The target was initiation factor 2B from Marinobacter.

Target sequence: MGTPEPDFPARKIVETVRTDNQSGAAQLATRALTLLRQWLAAGEVSPDTLKKLLNDLAGARPSMVPLANAMERVRQSLIGSQDGASAAEQALPVVDSVLEQIASANHRVAEIATTRIPERARIFTHSRSSQVLAVFRLLVKQGRNFSVICTQGSPGNEGFTLARELDELGVPVTVITDAQMGLFVPKADLVLCGCDTWLADGHFLNKAGSYPLALLARAEAKPFWVLADSFKDSTASHNEVTLEEMATNQLGAPAGQHITVRNLFFEPVPVQLISGRISEQGVFSFPAEPGQ

Starting binder sequence: AEYRLEVIRSDGTRLTGETDDEEVILAVVAAASSDDGLRARLELDADDDEFLALARRAARSSRSSGSSFFSRFSSSSRRAARSFLAALRR

Structure prediction before any mutation:
């Protein structure tokens, strides 16, 4: 053992976050903060070790912007920490504050979104967003009547998971193939989606299909609101991102010498095609420029 | 207090925002004021003349001091302001 590696437990935390294939981006940020909190509570921590861990966590999953944003908020809040207190004593309240900021943001976005949903609304959604589901749960808790049209979200079919969750809540839900958007968006009162990443250049990333959905909603004069808390903000432009490609066997496509199969999960959407963004920082409405 | 904010480009294109986050409002006003193609308007409840005066001061300071004034806002508020204004890009 010689000189102990003082960041050995920290390496396990970073590896846990790096290899987590089950959490969405917001859940992963919460999990990373929870692990960081446990690590701070368990022992003596040097300021240099904490700084290194925050940097390593921020970079552990480059495609998961909320993780990096959560770690940066911890780092920013520790600037100017007093030398007389231990790093753990100074950092624990900050970590708890950022955990609360995440939870408060999710709840605040849902509260604001429910005020924009009319009674007996027919809500169209694409993909499965935990934030959109939070809106549906809050509408149910409020005793509101509404129904949902959701796409299957091919090839991952996360819309089937959403449909089961809505059925358990007693919410009427119609599940369609993604290609049926043209038939069913005109039957909706509004479109409501989440967001993977809100980019710096007037685009956002969401599940493939979101771009044609935005065009279609605009053509049908349907409001399209995107739920995106401030943890979703990225400094990147849409031309700087690498779009994640998922396992191509999910499509069940034929194999052949001249067959290439592609499975890009996310796509950029220009914000000019949507009605606006709902975040915990406010409701931001975008200019309408239909069909030019 | 809930505030209504407009940012208007010289061709008449506009964004609107509704927020109770005062730092985000000040950051947007500052960022818009440092861009000569943009104009910010702020609509307040009647009892918030003091905040309106602060926002006007932020606008004047941003025009005269540029990027150094904008850096006084938190990273989160600066990102909110920039992401909001990016919707006016072509």
């Amino acid at each position: 053992m010689g000189t102990p590696e003082p960041d050995f437990p920290a390496r396990k935390i970073v590896e846990t976050v790096r290899t987590d294939n089950q959490s969405g981006a917001a859940q992963l940020a919460t999990r990373a903060l929870t692990l960081l909190r446990q690590w701070l509570a368990a022992g003596e921590v040097s300021p240099d070790t904490l700084k290194k861990l925050l940097n390593d966590l921020a970079g552990a999953r480059p495609s998961m912007v909320p993780l990096a944003n959560a770690m940066e908020r911890v780092r920013q809040s520790l600037i100017g920490s007093q030398d007389g207190a231990s790093a753990a004593e100074q950092a624990l309240p900050v970590v708890d504050s950022v955990l609360e900021q995440i939870a408060s943001a999710n709840h605040r976005v849902a509260e604001i979104a429910t005020t924009r949903i009319p009674e007996r609304a027919r809500i169209f959604t694409h993909s499965r967003s935990s934030q959109v589901l939070a809106v549906f749960r809050l509408l149910v808790k409020q005793g509101r009547n509404f129904s949902v049209i959701c796409t299957q979200g091919s090839p991952g079919n996360e819309g089937f998971t959403l449909a089961r969750e809505l059925d358990e809540l007693g919410v009427p839900v119609t599940v369609i193939t993604d290609a049926q958007m043209g038939l069913f968006v005109p039957k909706a009162d509004l479109v409501l989606c989440g967001c993977d990443t809100w980019l710096a250049d007037g685009h956002f990333l969401n599940k493939a299909g979101s771009y044609p959905l935005a065009l279609l909603a605009r053509a049908e004069a349907k409001p399209f609101w995107v739920l995106a808390d401030s943890f979703k903000d990225s400094t990147a432009s849409h031309n700087e991102v690498t779009l994640e490609e998922m396992a191509t066997n999910q499509l069940g496509a034929p194999a052949g010498q001249h067959i290439t199969v592609r499975n890009l999960f996310f796509e950029p959407v220009p914000v000019q095609l949507i009605s606006g963004r709902i975040s915990e920082q406010g409701v931001f409405s975008f200019p309408a420029e239909p069909g030019q | 207090a809930e505030y209504r904010l407009e940012v208007i480009r010289s061709d008449g294109t506009r964004l609107t925002g509704e927020t109770d986050d005062e730092e985000v409002i000040l950051a947007v006003v500052a960022a818009a004021s440092s861009d000569d193609g943009l104009r910010a308007r702020l609509e307040l409840d009647a009892d918030d003349d003091e905040f309106l005066a602060l926002a006007r001061r932020a606008a004047r300071s941003s025009r005269s001091s540029g990027s150094s004034f904008f850096s006084r806002f938190s990273s989160s508020s600066r990102r909110a302001a920039r992401s909001f204004l990016a919707a006016l890009r072509r």

All structures and effects on binding described here were computed, not measured.

## Mutant 1: position 83

Threonine in place of Ser83, in the binder's fourth helix, was computed to be favorable. Serine had only grazed the target's Trp198 and Arg277, whereas threonine rested against Trp198. Its extra methyl group probably gave the indole ring a better nonpolar partner. This mutant became the parent.

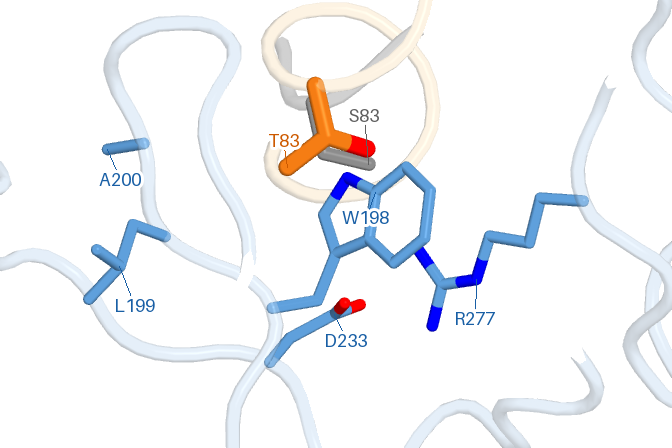
Threonine in place of Ser83 near target Trp198 and Arg277, with the old side chain gray, the new one orange and target residues blue. In every panel, a dashed line is a polar contact in that particular model; the text counts only contacts that most of the models share.

## Mutant 2: positions 13, 83, 84 and 90

Tyrosine in place of Thr13, tryptophan in place of Thr83, glycine in place of Phe84 and serine in place of Arg90 were together predicted to diminish binding. The binder shifted, and Tyr13, in its second strand, met target Gly202, Val271 and Phe286 instead of Pro287. Positions 83 and 84 lost their hold on target Trp198 and Phe284, and hydrogen bonds to target Gln281 and Asn69 disappeared. These losses may have outweighed the tyrosine's gains. The parent was kept.

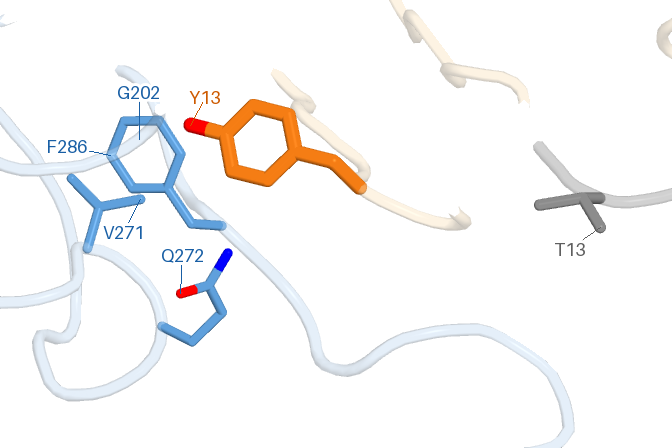
Tyrosine in place of Thr13 near target Gly202, Val271 and Phe286, with the old binder laid onto the new pose.

## Mutant 3: positions 14, 15, 80 and 90

A mutant with asparagine in place of Arg14, tyrosine in place of Leu15, lysine in place of Ala80 and lysine in place of Arg90 was expected to be a much weaker binder. It could not be placed reliably on the target and was dropped. Of the replaced residues, only Leu15 had made substantial contact, with target Phe286 and Pro287. A bulkier ring may have fitted poorly there, though no change was isolated.

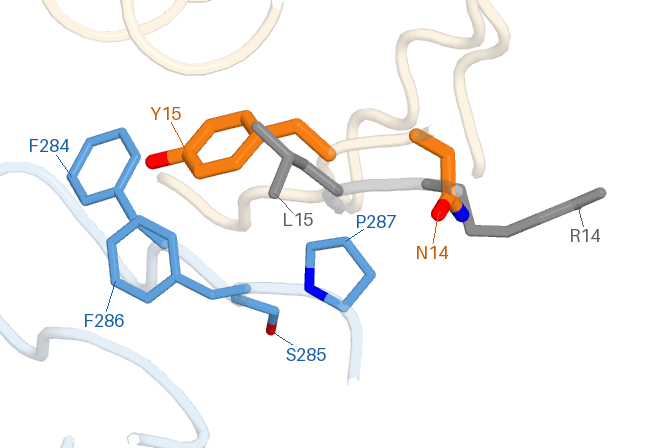
Tyrosine in place of Leu15 and asparagine in place of Arg14, beside target Phe286 and Pro287.

## Mutant 4: positions 13, 19, 80 and 84

Phenylalanine in place of Thr13, glutamine in place of Thr19, histidine in place of Ala80 and tryptophan in place of Phe84 were computed to be strongly unfavorable. No dependable arrangement of the complex emerged, and the parent stayed. In the parent, Thr19 hydrogen-bonded to the backbone of target Gln281, and Phe84 lay against target Phe284. All four replacements were larger, so crowding was a plausible cause.

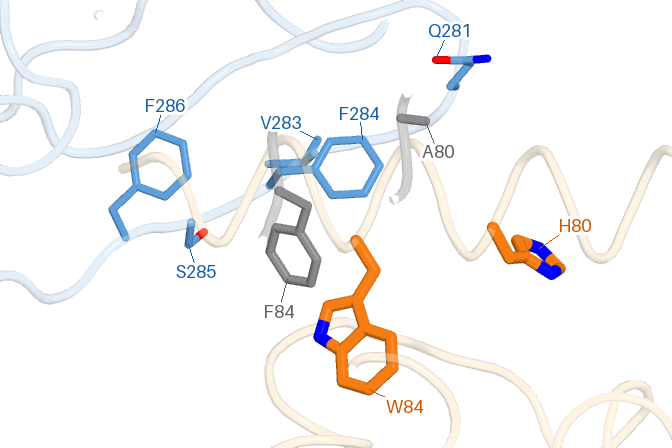
Tryptophan in place of Phe84 and histidine in place of Ala80 near target Gln281 and Phe284, with the mutant laid onto the parent's pose.

## Mutant 5: position 87

Leucine in place of Ala87 was predicted to diminish binding sharply. The alanine, near the end of the fourth helix, had touched target Phe286 while its backbone hydrogen-bonded to target Gln272. With leucine, the binder's position became uncertain, suggesting that this close approach left little room for a branched side chain. Alanine was retained.

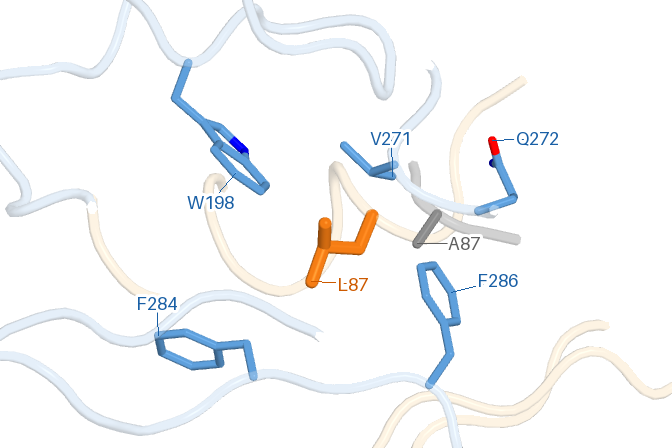
Leucine in place of Ala87, near target Gln272 and Phe286.

## Mutant 6: position 75

With arginine in place of Ser75, the design was expected to be a weaker binder. The serine, in the fourth helix, had no lasting contact. Arginine formed a salt bridge with target Glu72 but also came close to the target's own Arg75. Repulsion between the positive charges may have outweighed the ion pair in this arrangement, and the change was set aside.

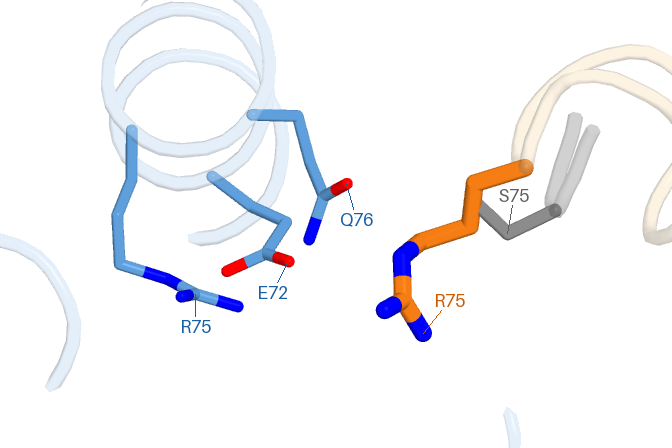
Arginine in place of binder Ser75, near target Glu72, Arg75 and Gln76.

## Mutant 7: positions 13, 83 and 90

The combination of arginine in place of Thr13, serine in place of Thr83 and serine in place of Arg90 was computed to be unfavorable. Arg13 met target Gln272 instead of Pro287. Ser83 traded contact with target Trp198 for hydrogen bonds to Asp233 and Arg277, and Ser90 bonded to target Asp201 and Gln272. Meanwhile, binder Arg79 lost its bond to target Asn69 and approached the like-charged Arg73, and binder Leu15 and Ala86 lost packing contacts. The new hydrogen bonds apparently did not compensate, so the parent stood.

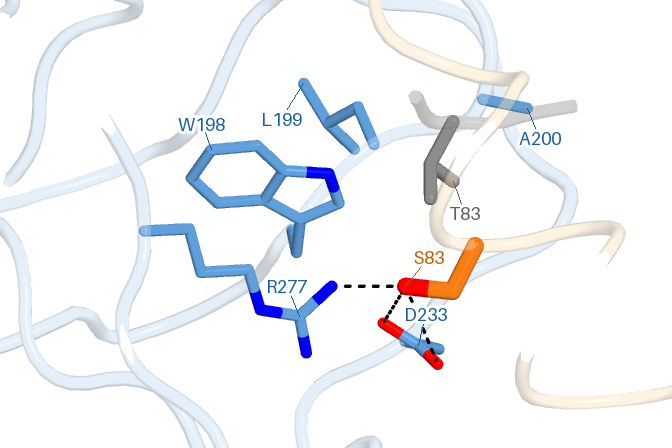
Serine in place of Thr83, near target Trp198, Asp233 and Arg277.

## Mutant 8: position 15

Methionine in place of Leu15 was predicted to diminish binding. Both side chains lay against target Phe286 and Pro287, so the contacts did not explain the difference. The branched, less flexible leucine may simply have matched this surface better, and it was kept.

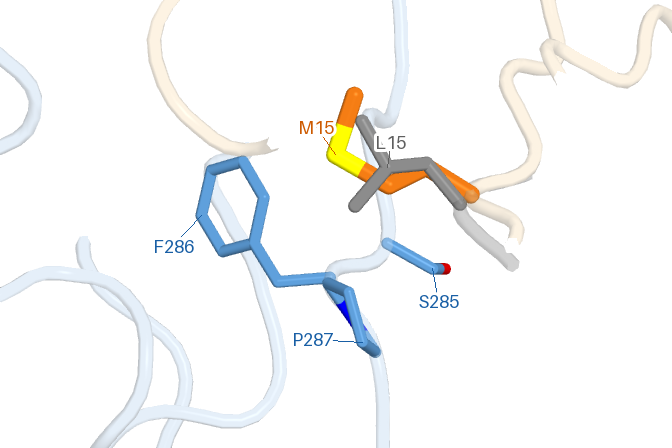
Methionine in place of Leu15, beside target Phe286 and Pro287.

## Mutant 9: positions 15, 18, 86 and 90

Phenylalanine in place of Leu15, aspartate in place of Glu18, methionine in place of Ala86 and tyrosine in place of Arg90 gave what was expected to be a far weaker binder. No trustworthy binding mode was found, and the mutant was discarded. The shorter aspartate may have missed target Arg116, the salt-bridge partner of Glu18. Added bulk at 15, or at 86 beside target Asp201, could equally have been responsible.

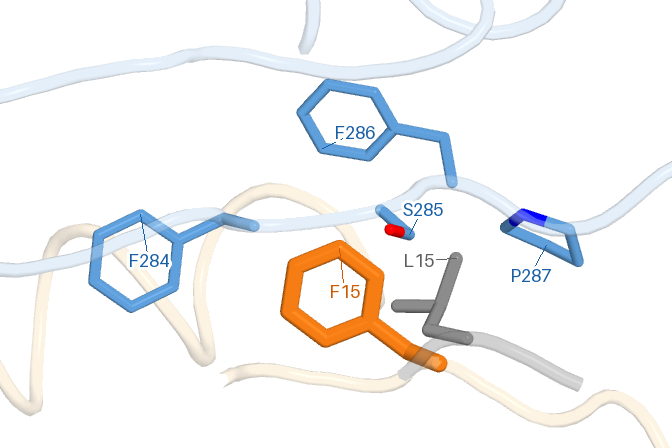
Phenylalanine in place of Leu15, near target Phe286 and Pro287.

## Mutant 10: position 18

Arginine in place of Glu18 was computed to be highly unfavorable. In the second strand, the glutamate had paired its backbone with target Val283 and its carboxylate with target Arg116. The mutant had no well-defined position on the target, probably because reversing the charge turned attraction into repulsion beside the paired strands. Glutamate stayed.

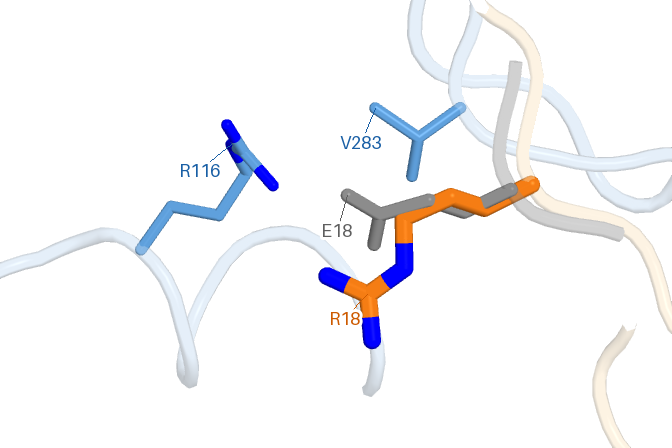
Arginine in place of Glu18, near target Arg116 and Val283.

## Mutant 11: positions 24, 53 and 79

Together, leucine in place of Val24, arginine in place of Ala53 and leucine in place of Arg79 were predicted to boost binding. In the first helix, Leu24 settled against target Gln281 and Phe284, which valine had only brushed in the parent. Leu79 gave up arginine's hydrogen bond to target Asn69 but extended its contact from Asp233 to Ser234 and Thr235. Position 53 remained out of contact. Elsewhere, binder Ser75 gained a hydrogen bond to target Glu72, while binder Ser76 lost one to Gln281. Better packing by the leucines was a likely explanation, though neither was tested alone. All three changes were carried forward.

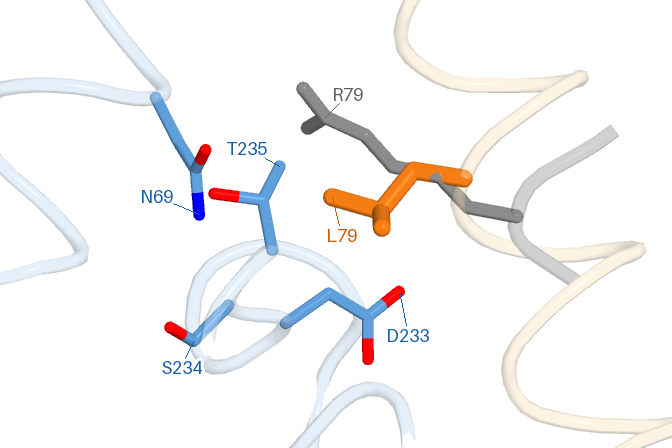
Leucine in place of Arg79, near target Asn69, Asp233, Ser234 and Thr235.

## Mutant 12: positions 15, 18, 20 and 79

A design carrying phenylalanine in place of Leu15, asparagine in place of Glu18, alanine in place of Asp20 and phenylalanine in place of Leu79 was expected to be a much weaker binder. Its placement was unreliable, and the parent was retained. The changes removed two negative charges and put rigid rings where leucines had fitted against target Phe286 and the Asp233 loop. Either could have contributed.

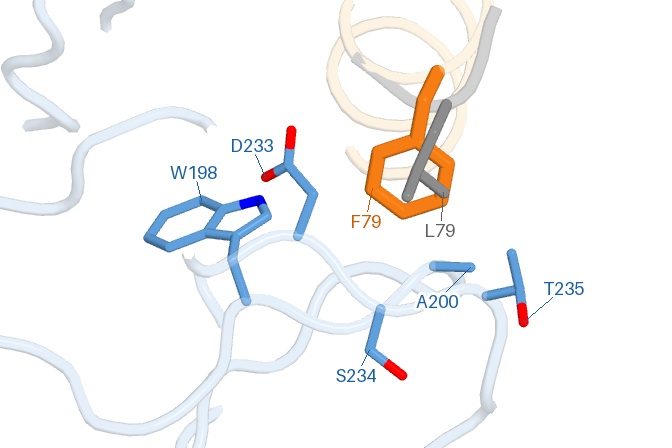
Phenylalanine in place of Leu79, near target Asp233, Ser234 and Thr235.

## Mutant 13: position 1

Arginine in place of Ala1 left predicted binding essentially unchanged. Neither residue made a persistent contact from the binder's amino terminus, and the small contact differences elsewhere had no evident consequence. The change was not adopted.

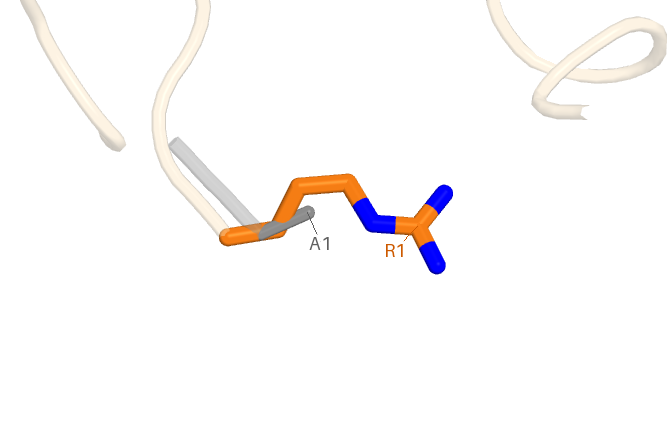
Arginine in place of Ala1, with no target residue close enough to be drawn.

## Mutant 14: position 17

Leucine in place of Gly17 was computed to be favorable. Glycine had scarcely reached target Val283 and Phe284, whereas leucine leaned on the Phe284 ring. Binder Phe84 also gained contact with target Phe286, although binder Thr19, Leu24 and Ser74 lost contacts. The leucine probably covered an exposed hydrophobic surface, and may also have steadied the second strand, since glycine is a poor strand former. This mutant became the parent.

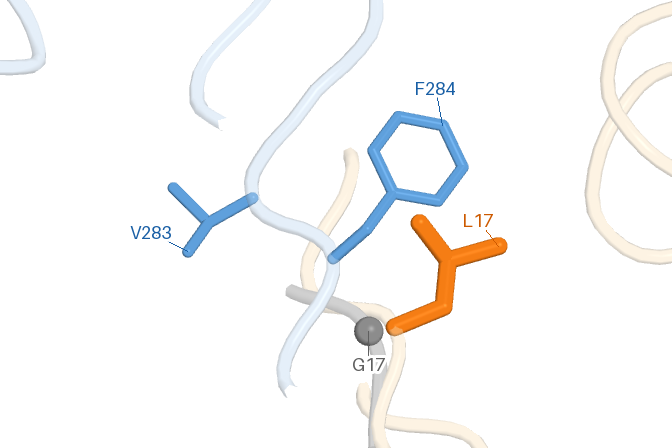
Leucine in place of Gly17, beside target Val283 and Phe284.

## Mutant 15: position 73

Tyrosine in place of Phe73 was computed to be about neutral. This loop residue had only skimmed target Gln76, and tyrosine kept no regular contact. Binder Asp20 gained a salt bridge with target Arg108 and Leu24 regained Gln281, while binder Ser75 lost its bond to target Glu72. The parent was kept.

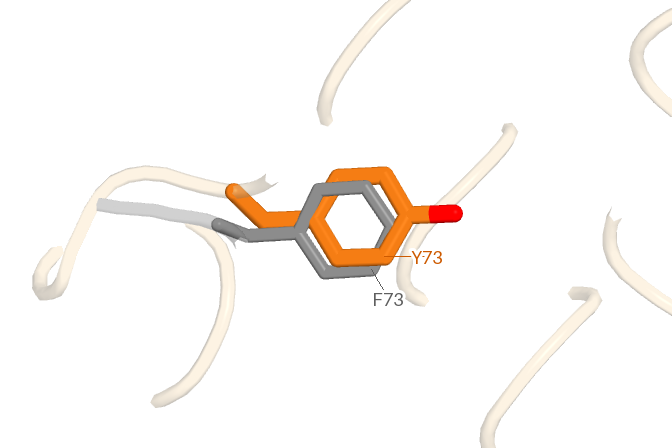
Tyrosine in place of Phe73, with no target residue near enough to be shown.

## Mutant 16: positions 16, 19, 75 and 83

Isoleucine in place of Thr16, serine in place of Thr19, arginine in place of Ser75 and serine in place of Thr83 were jointly predicted to boost binding. Ile16 preserved the backbone pairing with target Ser285 and added contact with Pro287, which binder Arg14 now also touched instead of Thr13. Ser19 kept the bond to the backbone of target Gln281. Binder Arg75 lost serine's bonds to target Glu72 and Gln76 but lay along Glu72 and bonded to Asn69, without the like-charge encounter of mutant 6. Ser83 left target Trp198 but still touched Ala200.

The changes at 75 and 83 had each been disfavored in an earlier parent. Their surroundings may have altered their effect, or the other changes may have outweighed their cost. All four were carried forward.

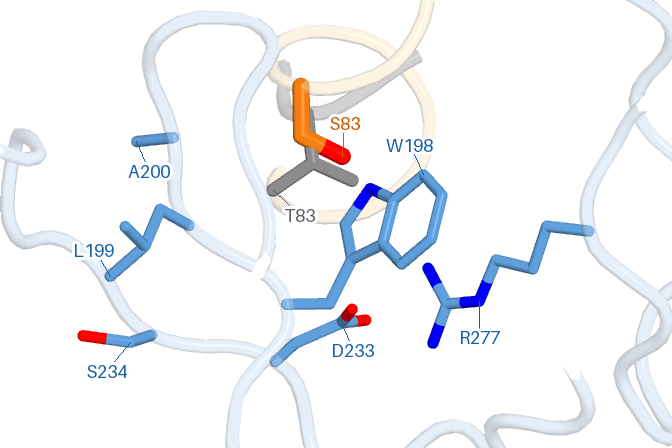
Serine in place of Thr83, near target Trp198 and Ala200.

## What the predictions favored

Mutant 16 was the best design overall and was expected to be a far stronger binder than the starting sequence.

Final binder sequence: AEYRLEVIRSDGTRLILESDDEELILAVVAAASSDDGLRARLELDADDDEFLRLARRAARSSRSSGSSFFSRFSRSSRLAARSFLAALRR

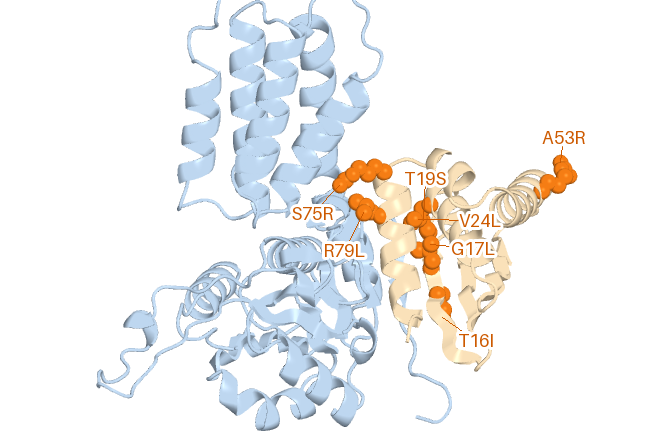
The final complex, with the target pale blue, the binder pale orange and side chains that differ from the start as orange spheres.

The predictions favored a binder strand paired with the target's Val283 and Ser285, with hydrophobic side chains covering Phe284, Phe286 and Pro287. Leu15, Ile16, Leu17, Leu24 and Phe84 supplied that cover, with the clearest evidence for leucine at 15 and 17. Polar contacts lay alongside: binder Glu18 and Asp20 paired with target Arg116 and Arg108, and a small hydroxyl side chain at 19 bonded to the backbone of target Gln281.

Along the binder's fourth helix, the favored designs had leucine at 79 against the target's Asp233 loop, serine or threonine at 83, and alanine at 86 and 87. The value of arginine at 75 appeared to depend on its surroundings, while the changes at 1 and 73 made little difference.

The clearest things to avoid were a positive charge at 18, a bulky residue at 87 and methionine at 15. Aromatic rings at 15 or 79 and replacements for Phe84 also fared poorly in the predictions, but only in mutants that carried other changes.